Designing a nanobody against an ArsR-type protein

How can a binder cover exposed hydrophobic side chains while satisfying the polar and charged groups among them? That is the problem at this site on an HTH arsR-type domain-containing protein from Candidatus Solincola, where helices meet strands. All structures and binding outcomes here are computed predictions, not experimental measurements.

The target sequence is: MIGNPCGVNEGTDTECPGDRLLHLPDIDEQALAAAADTHKALSDETRLKILAYLQGGELCVCEIVEALGKPQSTVSHHLFLLQNAGLIRSRKQGRWIMYSINDEVFDQRSVFLGGAVS

The starting nanobody is: EVKLVESGGGLVQPGGSLRLSCAASGSPDGLAIMGWYRQTPGKQRDLVADINTQGNADYGDSVKGRFTISRDNTKNTVYLQMNSLKPEDTAVYYCYGLDWSSNEYWGQGTQVTVSS

Predicted complex (target, then binder):
Amino acid sequence: MIGNPCGVNEGTDTECPGDRLLHLPDIDEQALAAAADTHKALSDETRLKILAYLQGGELCVCEIVEALGKPQSTVSHHLFLLQNAGLIRSRKQGRWIMYSINDEVFDQRSVFLGGAVS
Amino acid sequence: EVKLVESGGGLVQPGGSLRLSCAASGSPDGLAIMGWYRQTPGKQRDLVADINTQGNADYGDSVKGRFTISRDNTKNTVYLQMNSLKPEDTAVYYCYGLDWSSNEYWGQGTQVTVSS
């Protein structure tokens, strides 16, 4: 036996045990990217206020501007970001756009990973 | 400044097809709604179709089933596929847009003529 039997066993150090790679969940990379975009859209205090106001029903941009006390162009940009993330819907009523929460996303998405893990 | 530029109009025989395109520029966040209206002399502009960024579309009654609206959000461009054209479809077709603040924008119009 070459070397020290006690030293040889201790010399290999504690190996990382197990075969955990065989039990990892499958990742849907497209769903993961969508979840990341959702969390980016949620990470803004003004956008959270807009979502909170919309929980009470549809609002037009002028009502949202009035409630927030922010410039219309700023509110418009937030609405664009929220709709791109799928968090709100827009509906034309005459010449006005009405905004509402996308209940399907909030009912069906995990806040953590949004269904990206199966 | 927001600009809407139409293309694709022209003369076509009854039963024929045309595809209109309209590209938007000058809107940093694009347009929330894009679409098409048409106007014959002496009449008001009538809705042909509009579509939001999520693909939800609305059509005028006279064009349902014959016209299809679509948009490419990455190009800020809306398309109108017009099939089974009839003489009554003859009009100036205007590209239409609403930004996220409900400001309205109009193209200069393109003539579509359906005639044998």

Numbering runs sequentially along each chain, without an antibody scheme. Each round edits the nanobody's current lead and is judged against it.

1. What happens when Gln54 goes to Asn in CDR2? The design is predicted to bind worse. Gln54 rests against target Gln83 and hydrogen-bonds to the backbone of Ile88. The shorter amide may fall short here, but the variant cannot be placed reliably enough to tell.

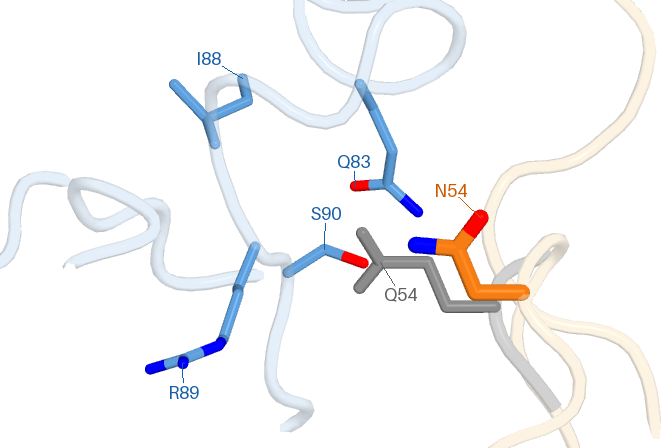
Gln54 to Asn near target Gln83 and Ile88, with the old side chain gray, the new one orange and target residues blue. These views use one predicted model apiece and draw its polar contacts as dashes; the description keeps to bonds found in a majority of the models.

2. How does Trp100 to Phe fare in CDR3? Predicted affinity holds steady. Either ring lies against target Ser76, Leu79, Phe80, Gln83 and Tyr99, with a backbone hydrogen bond to Tyr99, so the smaller one seems sufficient. Binder Ile33 loses touch with target Ile97, and the lead is unchanged.

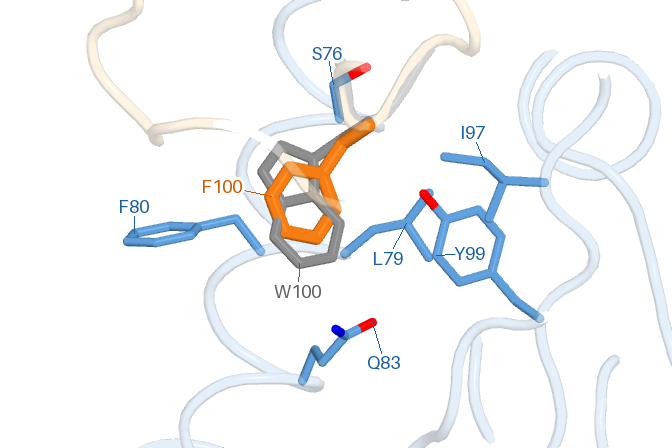
Trp100 to Phe beside target Leu79, Phe80 and Tyr99.

3. What comes of Thr53 to Gln in CDR2? Predicted affinity falls. Thr53 hydrogen-bonds to target Gln83. A long, flexible polar replacement may fit poorly, though the modelled complex is too uncertain to show its contacts.

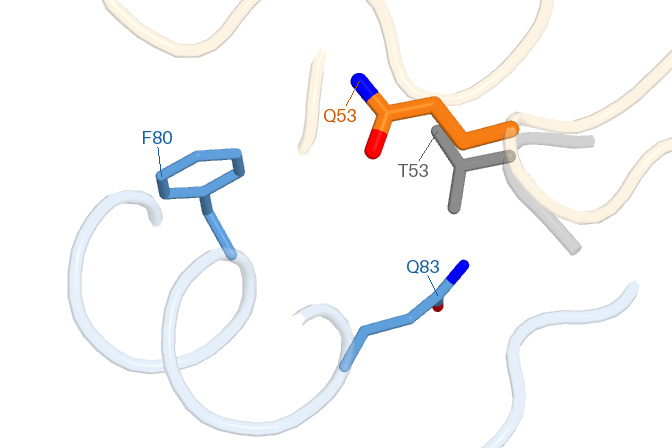
Thr53 to Gln near target Phe80 and Gln83.

4. And Asn52 to Asp, next door? This design is predicted to bind better and becomes the current lead. Asn52 hydrogen-bonds to the backbone of target Ser90, whereas Asp only grazes Gln83 and Ser90. These contacts do not explain the gain.

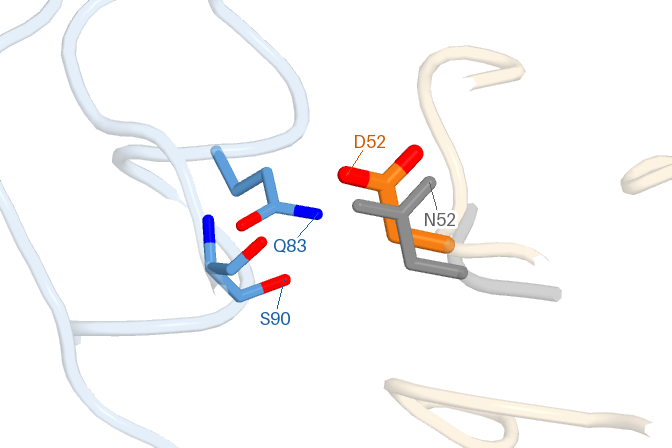
Asn52 to Asp near target Gln83 and Ser90.

5. What does Tyr96 to Asp do in CDR3? Predicted binding is much the same, so the edit is dropped. A ring lying against target Lys92 gives way to a salt bridge with it. Binder Glu104 also pairs with Lys92 and leaves target Arg95, while binder Asp50 loses its own bridge to Lys92 and Ile33 meets target Arg91. The gains and losses may cancel.

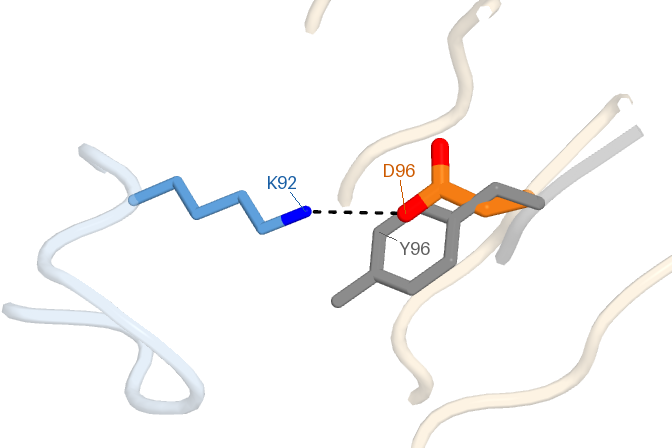
Tyr96 to Asp beside target Lys92.

6. Where does Gln54 to Thr lead? The variant is predicted to bind worse. In the current lead, Gln54 hydrogen-bonds to the backbone of target Gln83. Thr, perhaps too short, merely brushes that residue.

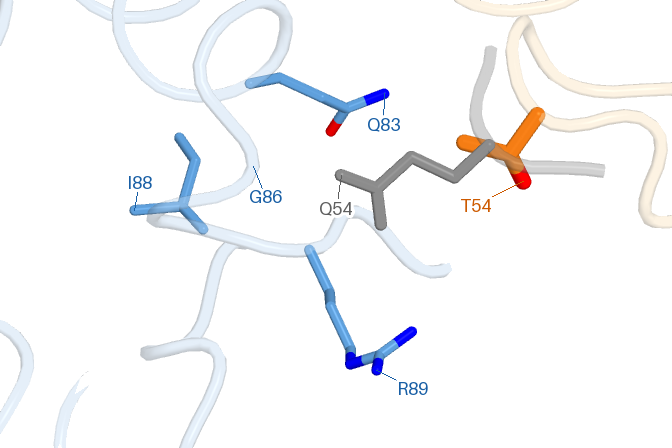
Gln54 to Thr near target Gln83, Gly86 and Ile88.

7. What about Tyr96 to Glu together with Trp100 to Phe? Predicted affinity rises, and both edits carry forward. Glu96 forms a salt bridge with target Lys92, while Phe100 preserves the tryptophan's contacts. Binder Asp50 loses its bridge to Lys92, Glu104 leaves target Arg95, and Gln54 meets target Gly86. Phe100 alone is neutral in round 2, which hints that glutamate's reach matters, but Glu96 is never tested alone.

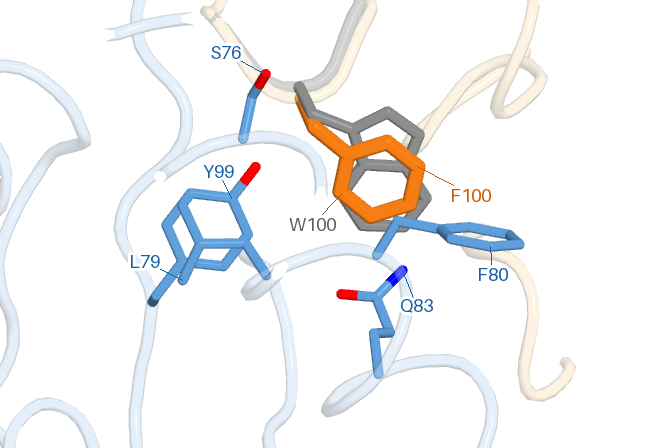
Trp100 to Phe among target Ser76, Leu79, Phe80, Gln83 and Tyr99.

8. How does the design respond to Ile33 to Trp in CDR1? It is predicted to bind better and takes over as the lead. Ile33 sits against target Ser90, Arg91, Lys92 and Ile97. Trp covers the same stretch and hydrogen-bonds to Ser90, suggesting that a broad ring with a donor suits these strands. Binder Asp50 regains its bridge to Lys92, Leu98 and Glu104 touch target Arg95, and Gln54 leaves target Gly86.

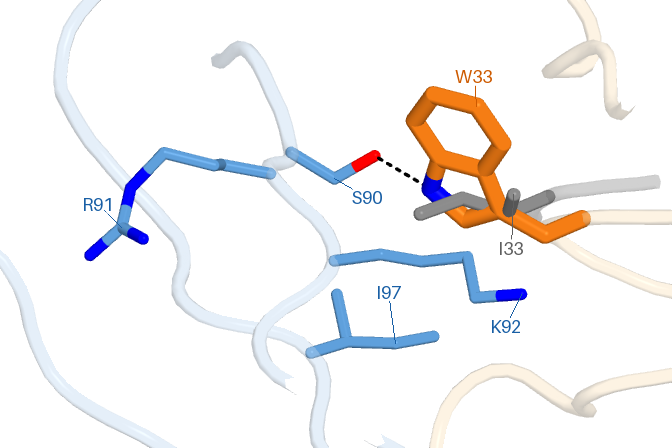
Ile33 to Trp against target Ser90, Arg91, Lys92 and Ile97.

9. What follows from Asp50 to Glu in CDR2 with Ser102 to Thr in CDR3? Predicted affinity falls sharply. Glu50 keeps the salt bridge to target Lys92 and also leans against it. Ser102 touches target Trp96 and hydrogen-bonds to the backbone of Ile97, whereas Thr only rests on Ile97. Binder Ser101 gains a backbone bond to target Gln72. Crowding by either larger residue could be responsible.

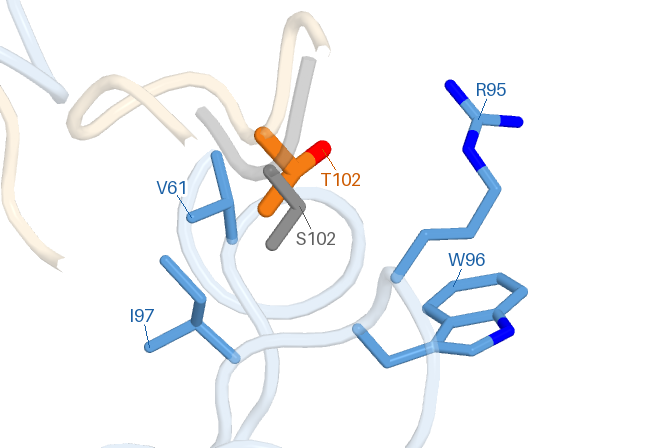
Ser102 to Thr near target Arg95, Trp96 and Ile97.

10. What does Gln54 to Asn do in the current lead? Predicted affinity hardly moves, and Gln stays. Asn gives up the hydrogen bond to the backbone of target Gln83 and only skims Gln83 and Ile88. Set beside round 1, this suggests that the value of glutamine's reach depends on the surrounding design.

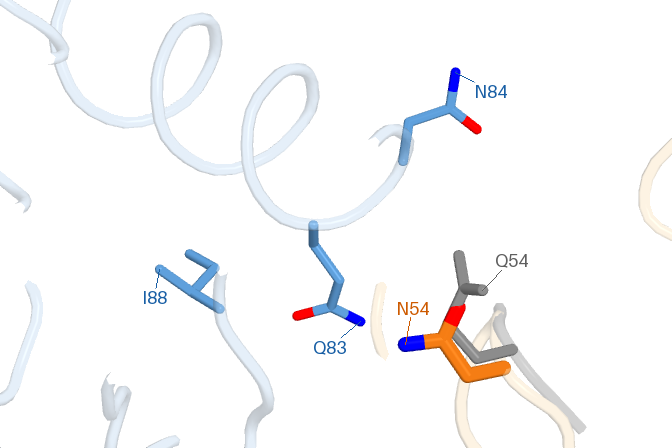
Gln54 to Asn near target Gln83, Asn84 and Ile88.

11. How does Asp29 to Thr play out in CDR1? The result is predicted to bind worse. Asp29 hydrogen-bonds to target His77 and nestles against both it and Phe80, while Thr keeps only Phe80. A carboxylate is probably the more suitable partner for the histidine.

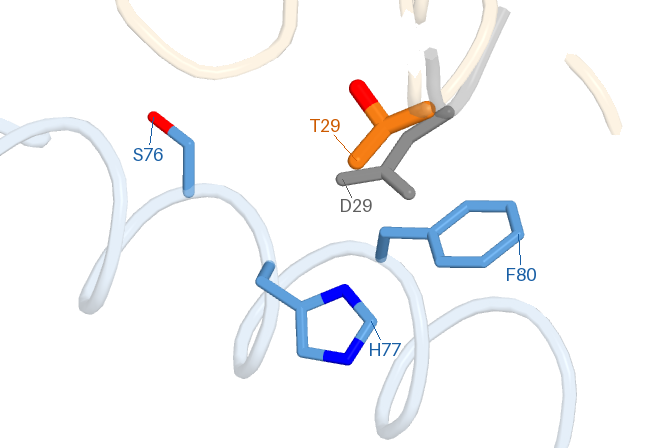
Asp29 to Thr beside target His77 and Phe80.

12. What is the effect of Leu98 to Tyr with Ser102 to Met, both in CDR3? The pair is predicted to bind far worse. Leu98 fits against target Lys92, Arg95 and Ile97, and Ser102 engages Trp96 and the Ile97 backbone. Both replacements add bulk that may not fit, but no trustworthy binding geometry emerges, and neither can be singled out.

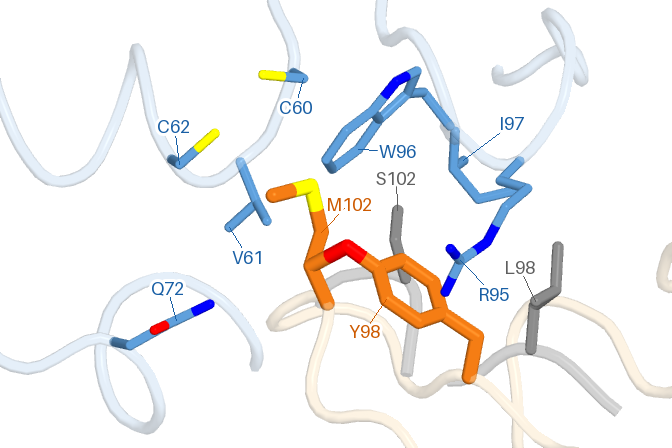
Leu98 to Tyr and Ser102 to Met near target Val61, Arg95, Trp96 and Ile97.

13. What happens with Thr53 to Ile in CDR2 and Ser101 to Ile in CDR3? Predicted affinity rises, making this the current lead. Ile53 trades a hydrogen bond to target Gln83 for close contact with Phe80 and Gln83. Ser101 touches target Gln72 and hydrogen-bonds to Ser76, whereas Ile spreads across Val61, Gln72, Val75 and Ser76. Burying more hydrophobic surface plausibly helps, though the credit cannot be divided. Binder Ser102 adds a backbone bond to target Arg95, while Glu104 leaves Arg95 and Phe100 loses its side-chain contact with target Tyr99.

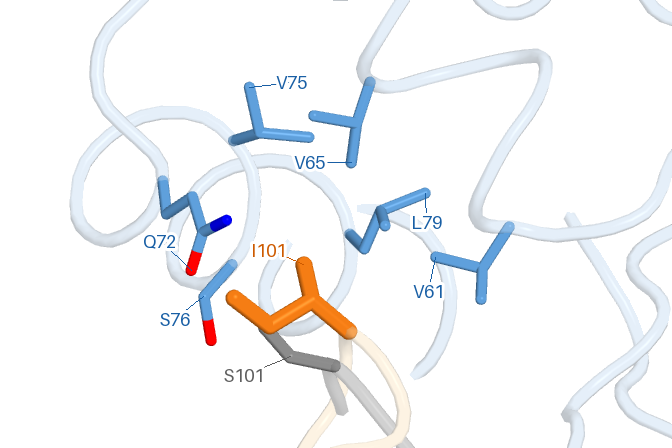
Ser101 to Ile among target Val61, Gln72, Val75 and Ser76.

14. And Phe100 to Ile combined with Ser102 to Val? Predicted affinity falls steeply. The edits remove the ring covering target Ser76, Leu79 and Phe80, and the hydroxyl beside the Ile97 backbone. Either loss could matter, and the prediction settles on no dependable arrangement.

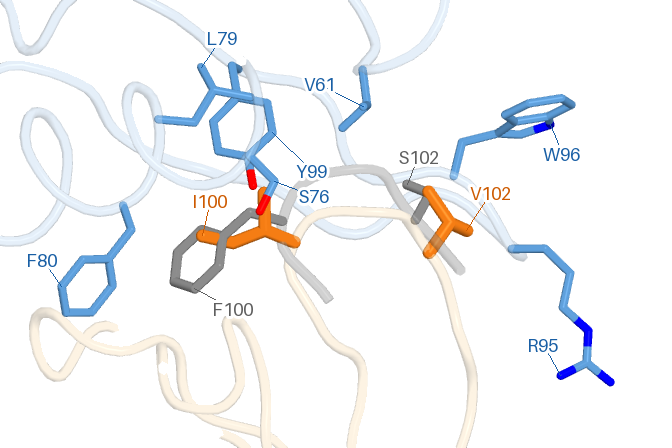
Phe100 to Ile and Ser102 to Val near target Leu79, Phe80, Trp96 and Tyr99.

15. What does Asp29 to Ser bring? This variant is predicted to bind worse. Like Thr, Ser keeps target Phe80 but loses His77, again suggesting that a short hydroxyl side chain cannot replace the acid. A new bond from binder Gln54 to the backbone of target Asn84 does not appear to compensate.

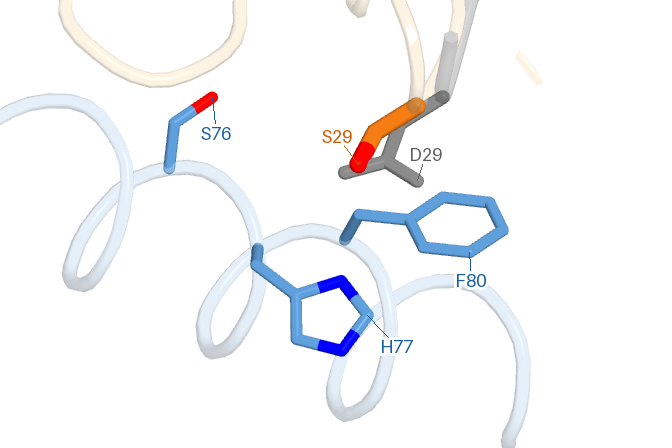
Asp29 to Ser beside target His77 and Phe80.

16. How does Phe100 to Pro turn out? Predicted affinity falls. Pro retains target Ser76, Phe80 and the backbone bond to Tyr99, and binder Gln54 bonds to the backbone of target Asn84. Contact with target Leu79 disappears, however, so filling this space may take a larger ring.

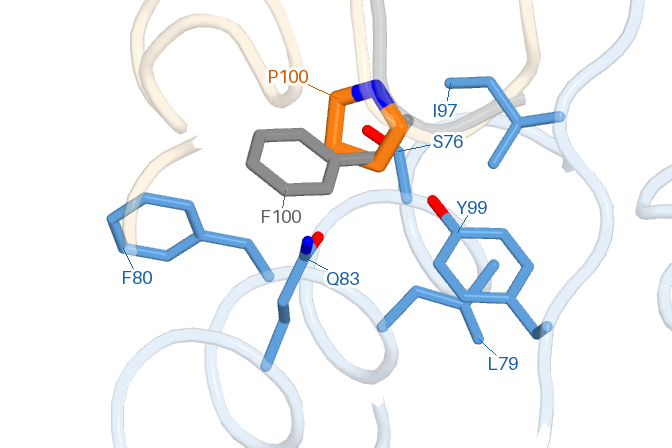
Phe100 to Pro near target Ser76, Leu79 and Phe80.

17. What comes of Phe100 to Tyr with Ser102 to Ala? Predicted binding stays about level, and the lead stands. Tyr keeps the phenylalanine's contacts and adds target Gln83, while binder Gln54 bonds to the backbone of target Ile88. Ala touches target Ile97 but loses Trp96 and the hydrogen bonds to Arg95 and Ile97. Unless the edits offset each other, small size may matter more at 102 than those bonds.

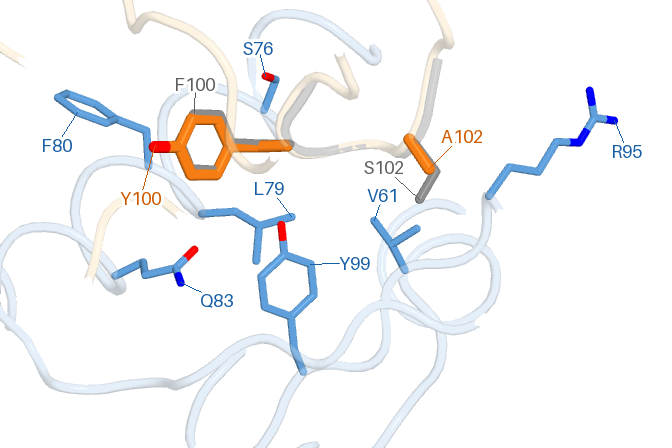
Phe100 to Tyr and Ser102 to Ala near target Leu79, Phe80, Gln83 and Arg95.

The best design overall comes from round 13 and carries Trp33, Asp52, Ile53, Glu96, Phe100 and Ile101. It is predicted to bind far better than the starting nanobody, with a confidently modelled interface.

Its sequence is: EVKLVESGGGLVQPGGSLRLSCAASGSPDGLAWMGWYRQTPGKQRDLVADIDIQGNADYGDSVKGRFTISRDNTKNTVYLQMNSLKPEDTAVYYCEGLDFISNEYWGQGTQVTVSS

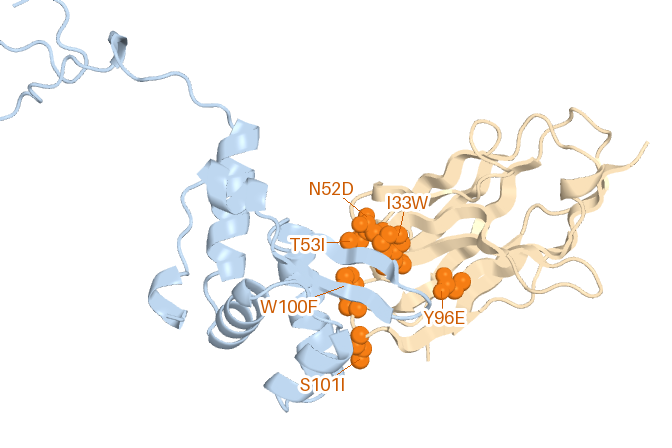
The final complex, with the target pale blue, the binder pale orange and side chains that differ from the start as orange spheres.

So what does this target want from a binder? On the helices, the predictions favor an aromatic ring at binder position 100 over target Leu79 and Phe80, flanked by isoleucines at 53 and 101, which are only tested together. Binder Asp29 suits target His77. On the strands, they favor Trp33 beside target Ser90 and Ile97, with binder Asp50, Glu96 and framework Tyr37 surrounding target Lys92. Asp52 is preferred for unclear reasons, and Gln54 is unsurpassed by the shorter residues tried.

The predictions argue against Ser or Thr at binder position 29, Gln at 53, Thr at 54 and Pro at 100. They also favor keeping Leu98 and a small residue at 102: every design that enlarges 102 is predicted to bind far worse, although each carries a second edit.